The target is a hydrogenase maturation protease from Halorhabdus.

Target sequence: MTLFDEDESDVAVVGVGNAIMGDDGVGGRVIRALQDRADELTDGVRLSDAGTTGMLALEAMSDCERAIVVDAISADGEPGSIYRYEFTDGSFDGQAPPISMHDVSFCEGLSAGRNAYELPAEILVIGVEPARIELSVELSETVAERVPEIVDLILRELDREPVDESVVRA

Starting binder sequence: SVEAYVEYMRERLKKDPEAVIDYVARRMGFDDDERELLRRILLRAAKGRNRAAFLIFAADYRGYKGRLRVVRR

Predicted structure:
Amino acid sequence: MTLFDEDESDVAVVGVGNAIMGDDGVGGRVIRALQDRADELTDGVRLSDAGTTGMLALEAMSDCERAIVVDAISADGEPGSIYRYEFTDGSFDGQAPPISMHDVSFCEGLSAGRNAYELPAEILVIGVEPARIELSVELSETVAERVPEIVDLILRELDREPVDESVVRA
Amino acid sequence: SVEAYVEYMRERLKKDPEAVIDYVARRMGFDDDERELLRRILLRAAKGRNRAAFLIFAADYRGYKGRLRVVRR
């Protein structure tokens, strides 16, 4: 499929978190589950286990038009709750990089913000309320039971967006 | 830079969490239910590092609009 790799990835699916801190490792577990079911993924999907920080997650998504991020998110909900955060680039409605693209040219001489400037147009975060964050390579039973459910949510999201925007917009 | 903005917002979050919550909710276009979920996330983030807060502040830096909801309890 190397010929198709010039658009290499339209969508990044990114797991974030520390695999040795119990439920904080849920993102990577979802990525591994998706890798085991790679035949169910649409074309143009890249899977990444991006490490432990938000900046690493931004780096993992910055080549793509869309990102889906999986992470443990504490929001004082019941353990195993699933949250959905959708972010859509609002640049059409007047949000622009601080003004002129001429300034971007100047800043590139400093190499200072290349990763900060390449966020996808759409970012979806799927968050899972942890039951347990502690030194362990195992997920809690509660969060482990959510992994198949999150995989199914991601697969549904991958089918929905490409049909509405990338596949049929011609 | 996005890193500098996020650190600035994290410091503001420690000092006046409600002001940060109101500011972000307004910029993202959140309704009352979304604002409440944002509050729960950001109040936890005020007590320590939180990747969700990082991603929210990074999106705010770039002027994204958003939606937040609970899809499973």
């Amino acid at each position: 499929m190397t010929l198709f790799d010039e658009d290499e990835s339209d969508v990044a699916v990114v797991g974030v978190g520390n695999a040795i801190m119990g439920d904080d490792g849920v993102g990577g577990r979802v990525i591994r589950a998706l890798q085991d079911r790679a035949d169910e993924l649409t074309d143009g999907v890249r899977l990444s286990d991006a490490g432990t920080t938000g900046m690493l997650a931004l780096e993992a998504m910055s080549d793509c038009e869309r990102a889906i991020v999986v992470d443990a998110i504490s929001a004082d909900g019941e353990p195993g709750s699933i949250y959905r955060y959708e972010f859509t680039d609002g640049s059409f409605d007047g949000q622009a990089p601080p003004i002129s693209m001429h300034d971007v040219s100047f800043c590139e001489g400093l190499s200072a913000g290349r990763n900060a400037y390449e966020l996808p147009a759409e970012i979806l975060v799927i968050g899972v309320e942890p039951a347990r964050i502690e030194l362990s390579v195992e997920l809690s039973e509660t969060v482990a039971e959510r992994v198949p459910e999150i995989v199914d949510l991601i697969l549904r999201e991958l089918d929905r967006e490409p049909v509405d925007e990338s596949v049929v917009r011609a | 830079s996005v890193e500098a903005y996020v650190e600035y917002m994290r410091e503001r979050l420690k000092k006046d969490p409600e002001a940060v919550i109101d500011y972000v909710a307004r910029r993202m276009g959140f309704d009352d239910d979304e604002r409440e979920l944002l509050r729960r996330i950001l109040l936890r983030a005020a007590k320590g590092r939180n990747r969700a807060a990082f991603l929210i502040f990074a999106a705010d830096y770039r002027g994204y609009k958003g939606r937040l909801r609970v899809v499973r309890r």

All structures and binding outcomes here are computed predictions, not measurements.

## Variant 1: position 67

The first change is Arg67 to Phe, in the binder's strand, where the arginine's backbone hydrogen-bonds to that of target Glu86. This change renders the binder far less potent in the prediction, so the starting design remains the current lead. No reliable bound arrangement emerges. Phenylalanine can make the same backbone bond, so the contacts do not explain the loss.

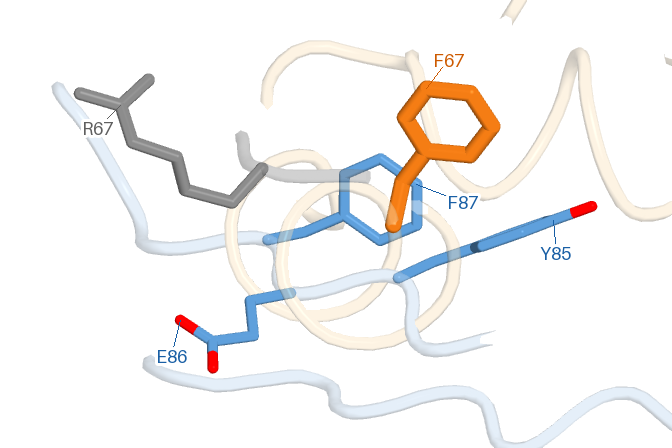
Arg67 to Phe, laid onto the earlier pose near target Tyr85, Glu86 and Phe87, with the old side chain gray, the new one orange and target residues blue. Only one of the repeated predictions is pictured each time, with dashes for its possible hydrogen bonds; the text follows the consensus of the predictions, so the two can differ.

## Variant 2: positions 52, 63 and 64

This variant combines Ala52 to Phe, Gly63 to Thr and Tyr64 to Gln. Ala52 touches target Ile73, Gly63 grazes target Gly90, and Tyr64 lies against target Phe87, Thr88, Asp89 and Ile123. Once these changes are in the sequence, predicted affinity is lower. Phe52 and Thr63 find extra hydrophobic partners, but Gln64 gives up target Phe87 and Ile123. Losing that aromatic cover may outweigh the gains, though no change is isolated.

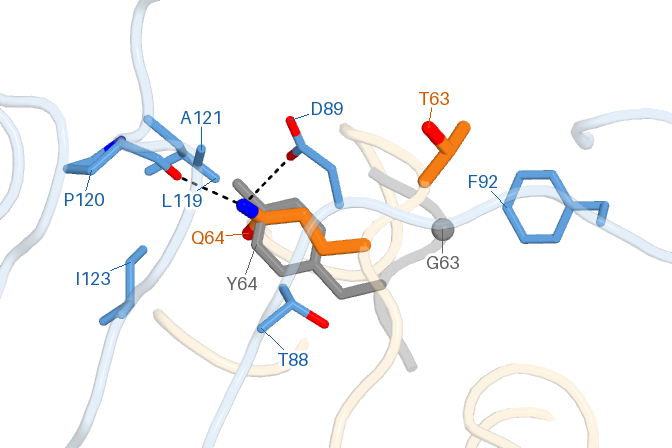
Tyr64 to Gln and Gly63 to Thr, near target Thr88, Asp89, Phe92 and Ile123.

## Variant 3: positions 37, 40 and 70

Here the changes are Leu37 to Phe, Arg40 to Tyr and Val70 to Ala. Leu37 and Val70 both rest on target Tyr83, and Arg40 on target Ala75. Against the target, the trio makes for a much worse predicted binder, with no dependable pose. Enlarging one neighbour of that tyrosine while shrinking another could spoil the fit, but the blame cannot be assigned.

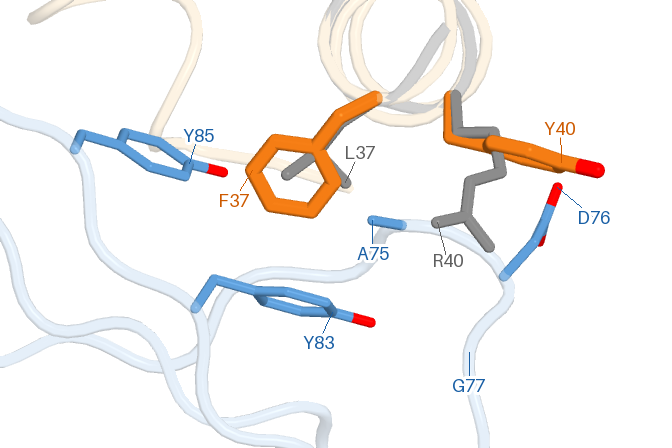
Leu37 to Phe and Arg40 to Tyr, laid onto the earlier pose near target Ala75 and Tyr83.

## Variant 4: position 59

Ala59 to Glu alters a fourth-helix residue that touches target Phe87. Following this change, the modelled complex is about equally stable, and the change is not kept. Glu59 still meets that ring, presumably through its carbon stem. The pose shifts, adding contacts at binder Ser1, Arg49 and Asn50 while Arg51 loses some, and these effects may cancel.

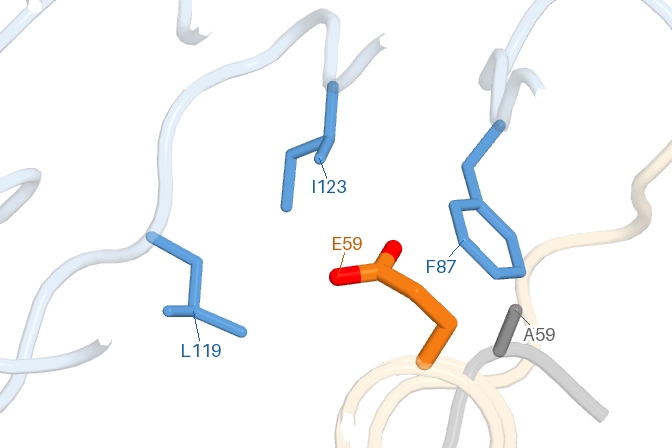
Ala59 to Glu, near target Phe87, Leu119 and Ile123.

## Variant 5: positions 51, 68 and 72

Next come Arg51 to Ser, Leu68 to Phe and Arg72 to Pro. Arg51 forms salt bridges with target Asp24 and Asp71, and Leu68 touches target Tyr85. Arg72 pairs its backbone with target Ile82 and its charge with target Glu149. Consider the combination, which is predicted to worsen binding severely. The model cannot place the binder with confidence. Plausibly, the salt bridges are missed and proline, lacking a backbone NH, disrupts strand pairing.

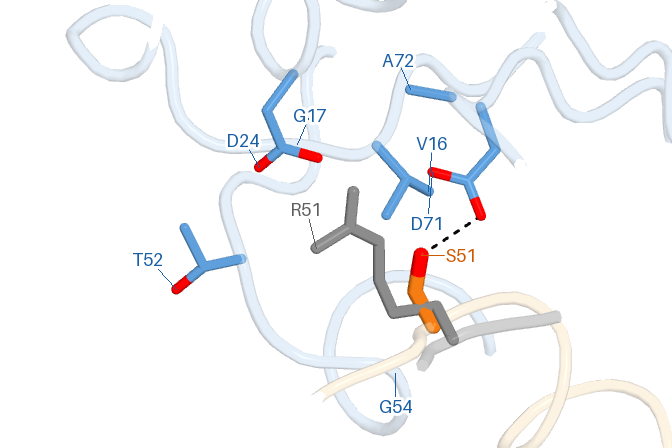
Arg51 to Ser, near target Val16, Asp24 and Asp71.

## Variant 6: position 44

Arg44, in the binder's third helix, touches target Ser74 and forms a salt bridge with target Asp76. Arg44 to Gln renders the binder more potent in the prediction, and this variant becomes the current lead. Gln44 keeps the serine contact but loses the salt bridge, and the pose shifts. Binder Arg49 reaches target Ile133, Asn50 engages target Ile73 and Ser74, and Arg51 sheds some contacts. The shorter side chain probably lets the neighbouring loop settle against the target.

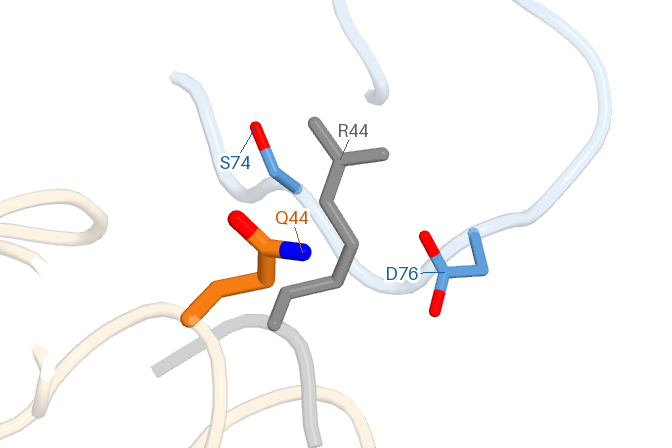
Arg44 to Gln, beside target Ser74 and Asp76.

## Variant 7: position 26

Arg26 to Tyr replaces a second-helix residue that only brushes target Ser100. Once it is in the sequence, affinity is expected to be lower. Tyr26 lies against target Pro97 and Pro98, while binder Arg51 loses target Val16. Aromatic rings often pair well with proline, so the local contacts offer no clear explanation.

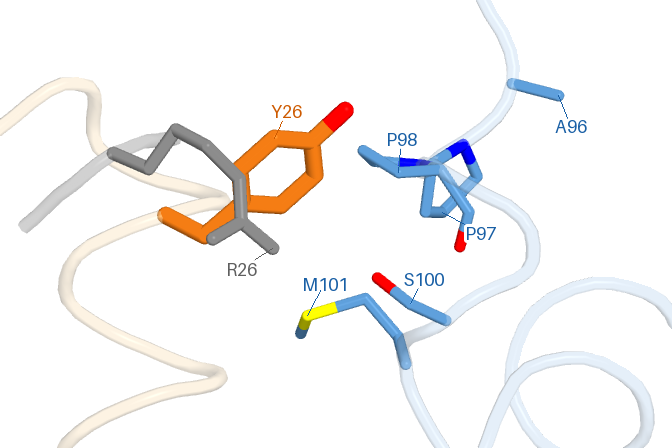
Arg26 to Tyr, near target Pro97, Pro98 and Ser100.

## Variant 8: position 51

This variant changes Arg51 to Val. In the current lead, the arginine touches target Val16 and Thr52, forms a salt bridge with target Asp24, and hydrogen-bonds through its backbone to target Asp71. Against the target, valine makes for a worse binder in the model. It contacts target Val16, Thr53 and Gly54, but the polar bonds disappear, as do the loop contacts of binder Arg49 and Asn50. This acidic site likely needs a positive charge.

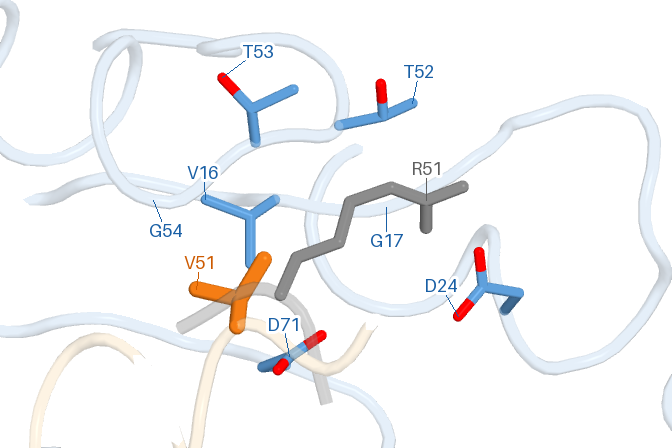
Arg51 to Val, near target Val16, Asp24, Thr52 and Asp71.

## Variant 9: position 8

Tyr8 to His sits in the binder's first helix, where the tyrosine touches target Cys107 and hydrogen-bonds to the backbone of target Asp103. Following the swap, the complex is predicted to be about as stable as before, and the current lead stands. His8 hardly reaches the aspartate, which suggests that these contacts contribute little in this design.

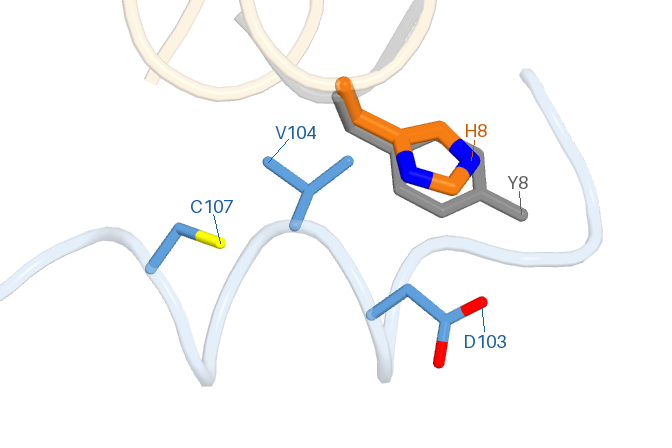
Tyr8 to His, near target Asp103 and Cys107.

## Variant 10: positions 37, 54 and 68

The changes are Leu37 to Asn, Phe54 to His and Leu68 to Ile. The old residues contact target Tyr83, target Gly54 and Leu58, and target Tyr85, respectively. Consider this set, which tends to worsen computed binding. Ile68 keeps its partner, but Asn37 has no lasting contact and His54 loses target Leu58. Making hydrophobic positions polar is the likely cost, though the effects cannot be separated.

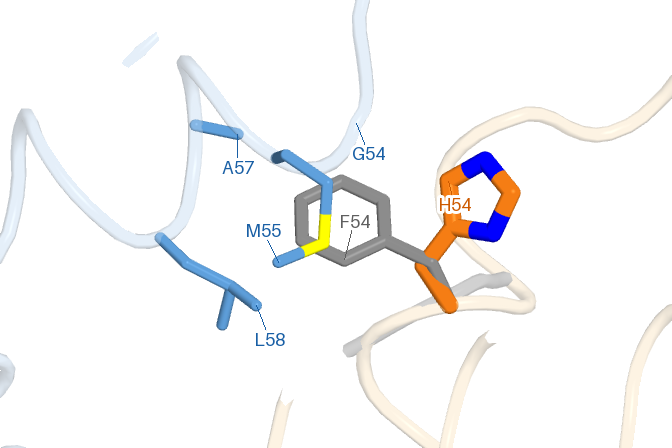
Phe54 to His, near target Gly54, Ala57 and Leu58.

## Variant 11: position 55

Leu55, in the binder's fourth helix, nestles against target Met61 and Val69. Leu55 to Lys renders the binder much less potent, as modelled. Lys55 forms a salt bridge with target Asp71 and touches target Val125, but it leaves both original partners, and binder Arg49 and Asn50 lose contacts. The ion pair probably cannot pay for putting a charge into a hydrophobic site.

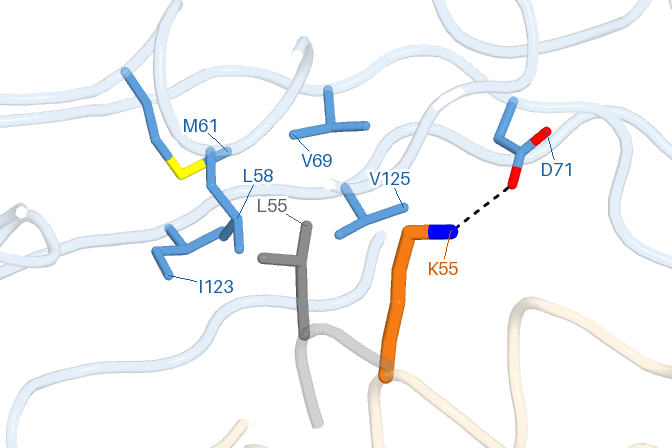
Leu55 to Lys, near target Met61, Val69, Asp71 and Val125.

## Variant 12: position 52

Ala52 to Ser adds a hydroxyl to a residue whose backbone hydrogen-bonds to target Asp71. Once serine is in the sequence, predicted affinity is higher, and this becomes the current lead. Ser52 retains the backbone bond and adds side-chain hydrogen bonds to target Asp71 and Tyr85. It likely satisfies these polar groups while adding very little bulk.

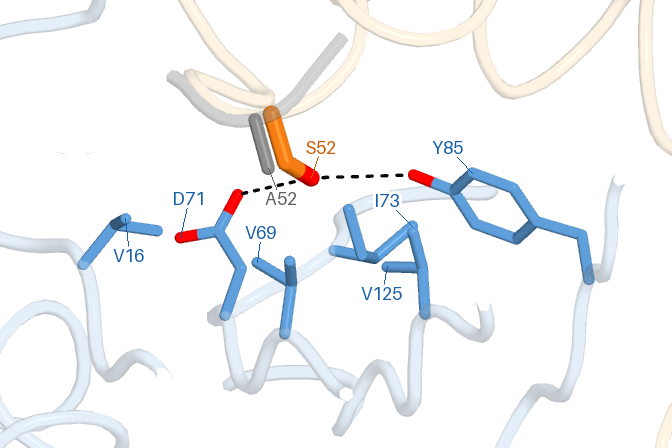
Ala52 to Ser, near target Asp71, Ile73 and Tyr85.

## Variant 13: positions 7, 55 and 65

This variant carries Glu7 to Arg, Leu55 to Phe and Lys65 to Ile. Glu7 has no persistent partner, Leu55 touches target Met61 and Val69, and Lys65 pairs its backbone with target Thr88. Against the target, these changes make for a worse predicted binder. Phe55 adds target Ala57 and Ile65 adds target Gly90, but binder Ser52 loses its side-chain bond to target Asp71. The larger ring may nudge the helix, though it is not tested alone.

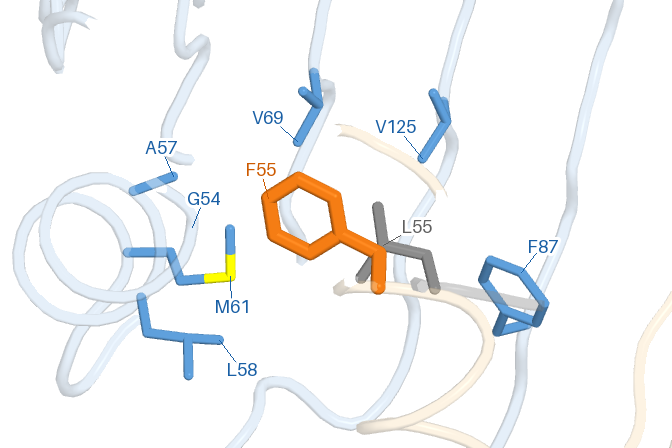
Leu55 to Phe, near target Ala57, Met61 and Val69.

## Variant 14: position 51

Arg51 to Met replaces the residue that touches target Gly17 and Thr52 and bonds with target Asp24 and Asp71. Following this change, the computed complex is far less stable. Met51 lies along target Val16, Thr52, Thr53 and Gly54, but the polar bonds vanish and binder Arg49 and Asn50 lose their hold. As with valine, the missing charge is the likely problem, and length alone does not compensate.

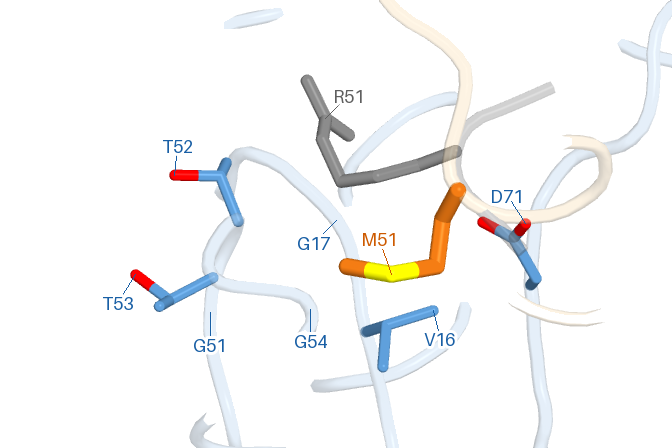
Arg51 to Met, near target Val16, Thr52, Gly54 and Asp71.

## Variant 15: positions 27, 28 and 52

Here Arg27 to Lys joins Met28 to Phe and Ser52 to Pro. Arg27 skims target Pro97 and Pro98, Met28 touches target Phe87, and Ser52 hydrogen-bonds to target Asp71 and Tyr85. Consider these changes, which together are expected to worsen binding. Lys27 makes no regular contact, while Phe28 keeps its partner. Pro52 still touches target Asp71 but cannot donate hydrogen bonds, making it the main suspect, though an unproven one.

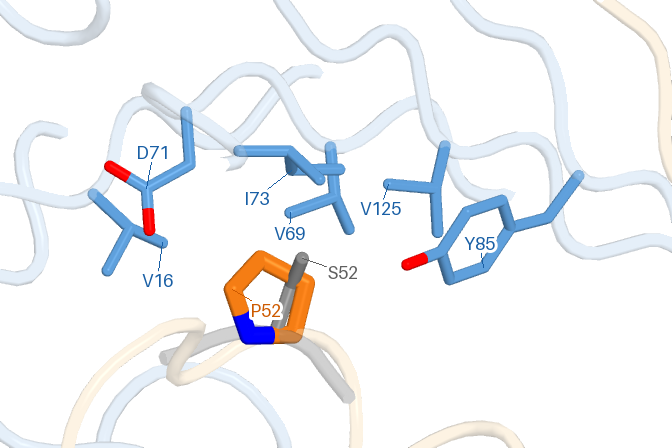
Ser52 to Pro, near target Asp71, Tyr85 and Val125.

## Variant 16: positions 32, 60 and 69

The changes are Asp32 to Glu, Asp60 to Ala and Arg69 to Glu. Neither aspartate has a steady partner, while Arg69 pairs its backbone with target Arg84, bringing like charges close. The combination renders the binder more potent in the model, and all three changes enter the current lead. Glu69 keeps the pairing and forms a salt bridge with that arginine, and binder Tyr5 and Tyr8 gain contacts. Turning repulsion into attraction is the likeliest reason, but the other changes may contribute.

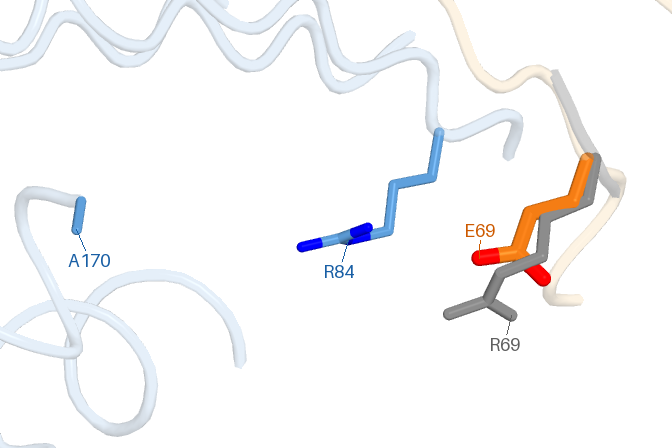
Arg69 to Glu, beside target Arg84.

## Variant 17: position 71

Val71 to Leu enlarges a binder strand residue that touches target Ile82 and Arg84 and pairs its backbone with the former. Once leucine is in the sequence, predicted affinity is essentially unchanged, so valine stays. Leu71 preserves those contacts, which suggests either side chain fits. Elsewhere, binder Arg62 gains a hydrogen bond and the first helix loses some contacts.

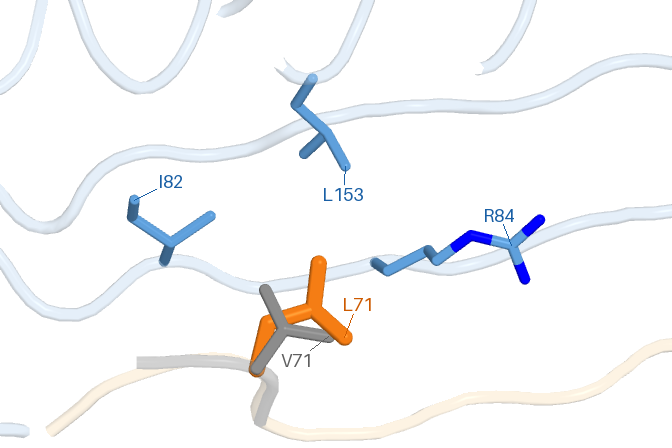
Val71 to Leu, near target Ile82, Arg84 and Leu153.

## Variant 18: positions 12, 23 and 69

This variant has Arg12 to His, Tyr23 to Gln and Glu69 to Asp. Arg12 forms a salt bridge with target Asp103, Tyr23 lies on target Pro97 and Ile99, and Glu69 pairs with target Arg84. Against the target, the set makes for a worse binder in the prediction. His12 and Gln23 disengage, and Asp69 keeps its backbone bond but loses the salt bridge. The shorter side chains probably fall short of their partners, though their individual costs are unknown.

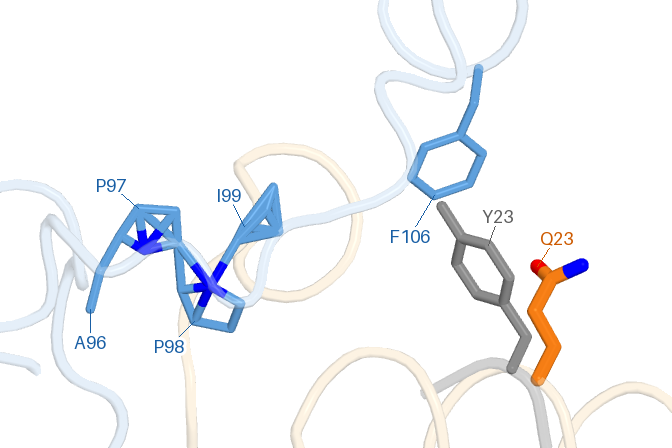
Tyr23 to Gln, near target Pro97, Pro98 and Ile99.

## The resulting design

The best design overall is variant 16, carrying Arg44 to Gln, Ala52 to Ser, Asp32 to Glu, Asp60 to Ala and Arg69 to Glu. It is predicted to bind far better than the start, with a confidently modelled interface.

Final binder sequence: SVEAYVEYMRERLKKDPEAVIDYVARRMGFDEDERELLRRILLQAAKGRNRSAFLIFAAAYRGYKGRLEVVRR

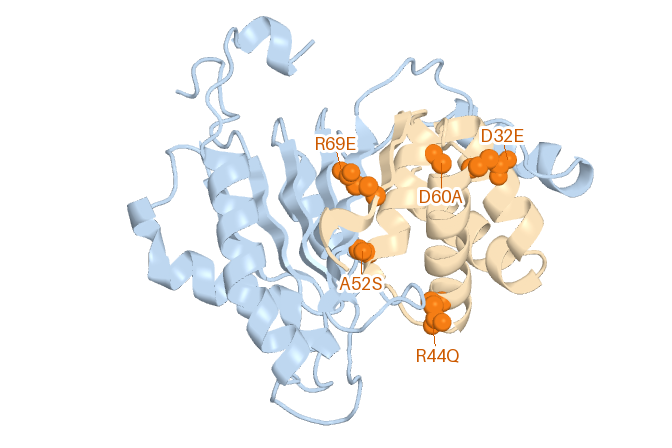
The whole final complex, with the target pale blue, the binder pale orange and the side chains that differ from the start as orange spheres.

## What this target wants

The predictions favor a binder whose fourth helix matches a mixed acidic and hydrophobic site. The clearest single-change evidence supports arginine at binder position 51 facing target Asp24, serine at 52 bonding to target Asp71 and Tyr85, and leucine at 55 against target Met61 and Val69. Glutamine is preferred to arginine at 44, apparently because it helps binder Arg49 and Asn50 engage.

The binder's strand pairs with the target from Ile82 to Thr88. There, the predictions favor arginine over phenylalanine at 67 and accept valine or leucine at 71. Combined changes point less firmly to glutamate at 69 opposite target Arg84, hydrophobic residues at 37, 54 and 64, and keeping Arg12, Tyr23 and Arg72.

The predictions argue against a neutral residue at 51, lysine at 55, tyrosine at 26 and, more tentatively, proline where the backbone hydrogen-bonds to the target. Extra contacts alone do not reliably improve modelled binding, especially when they displace well-matched ones.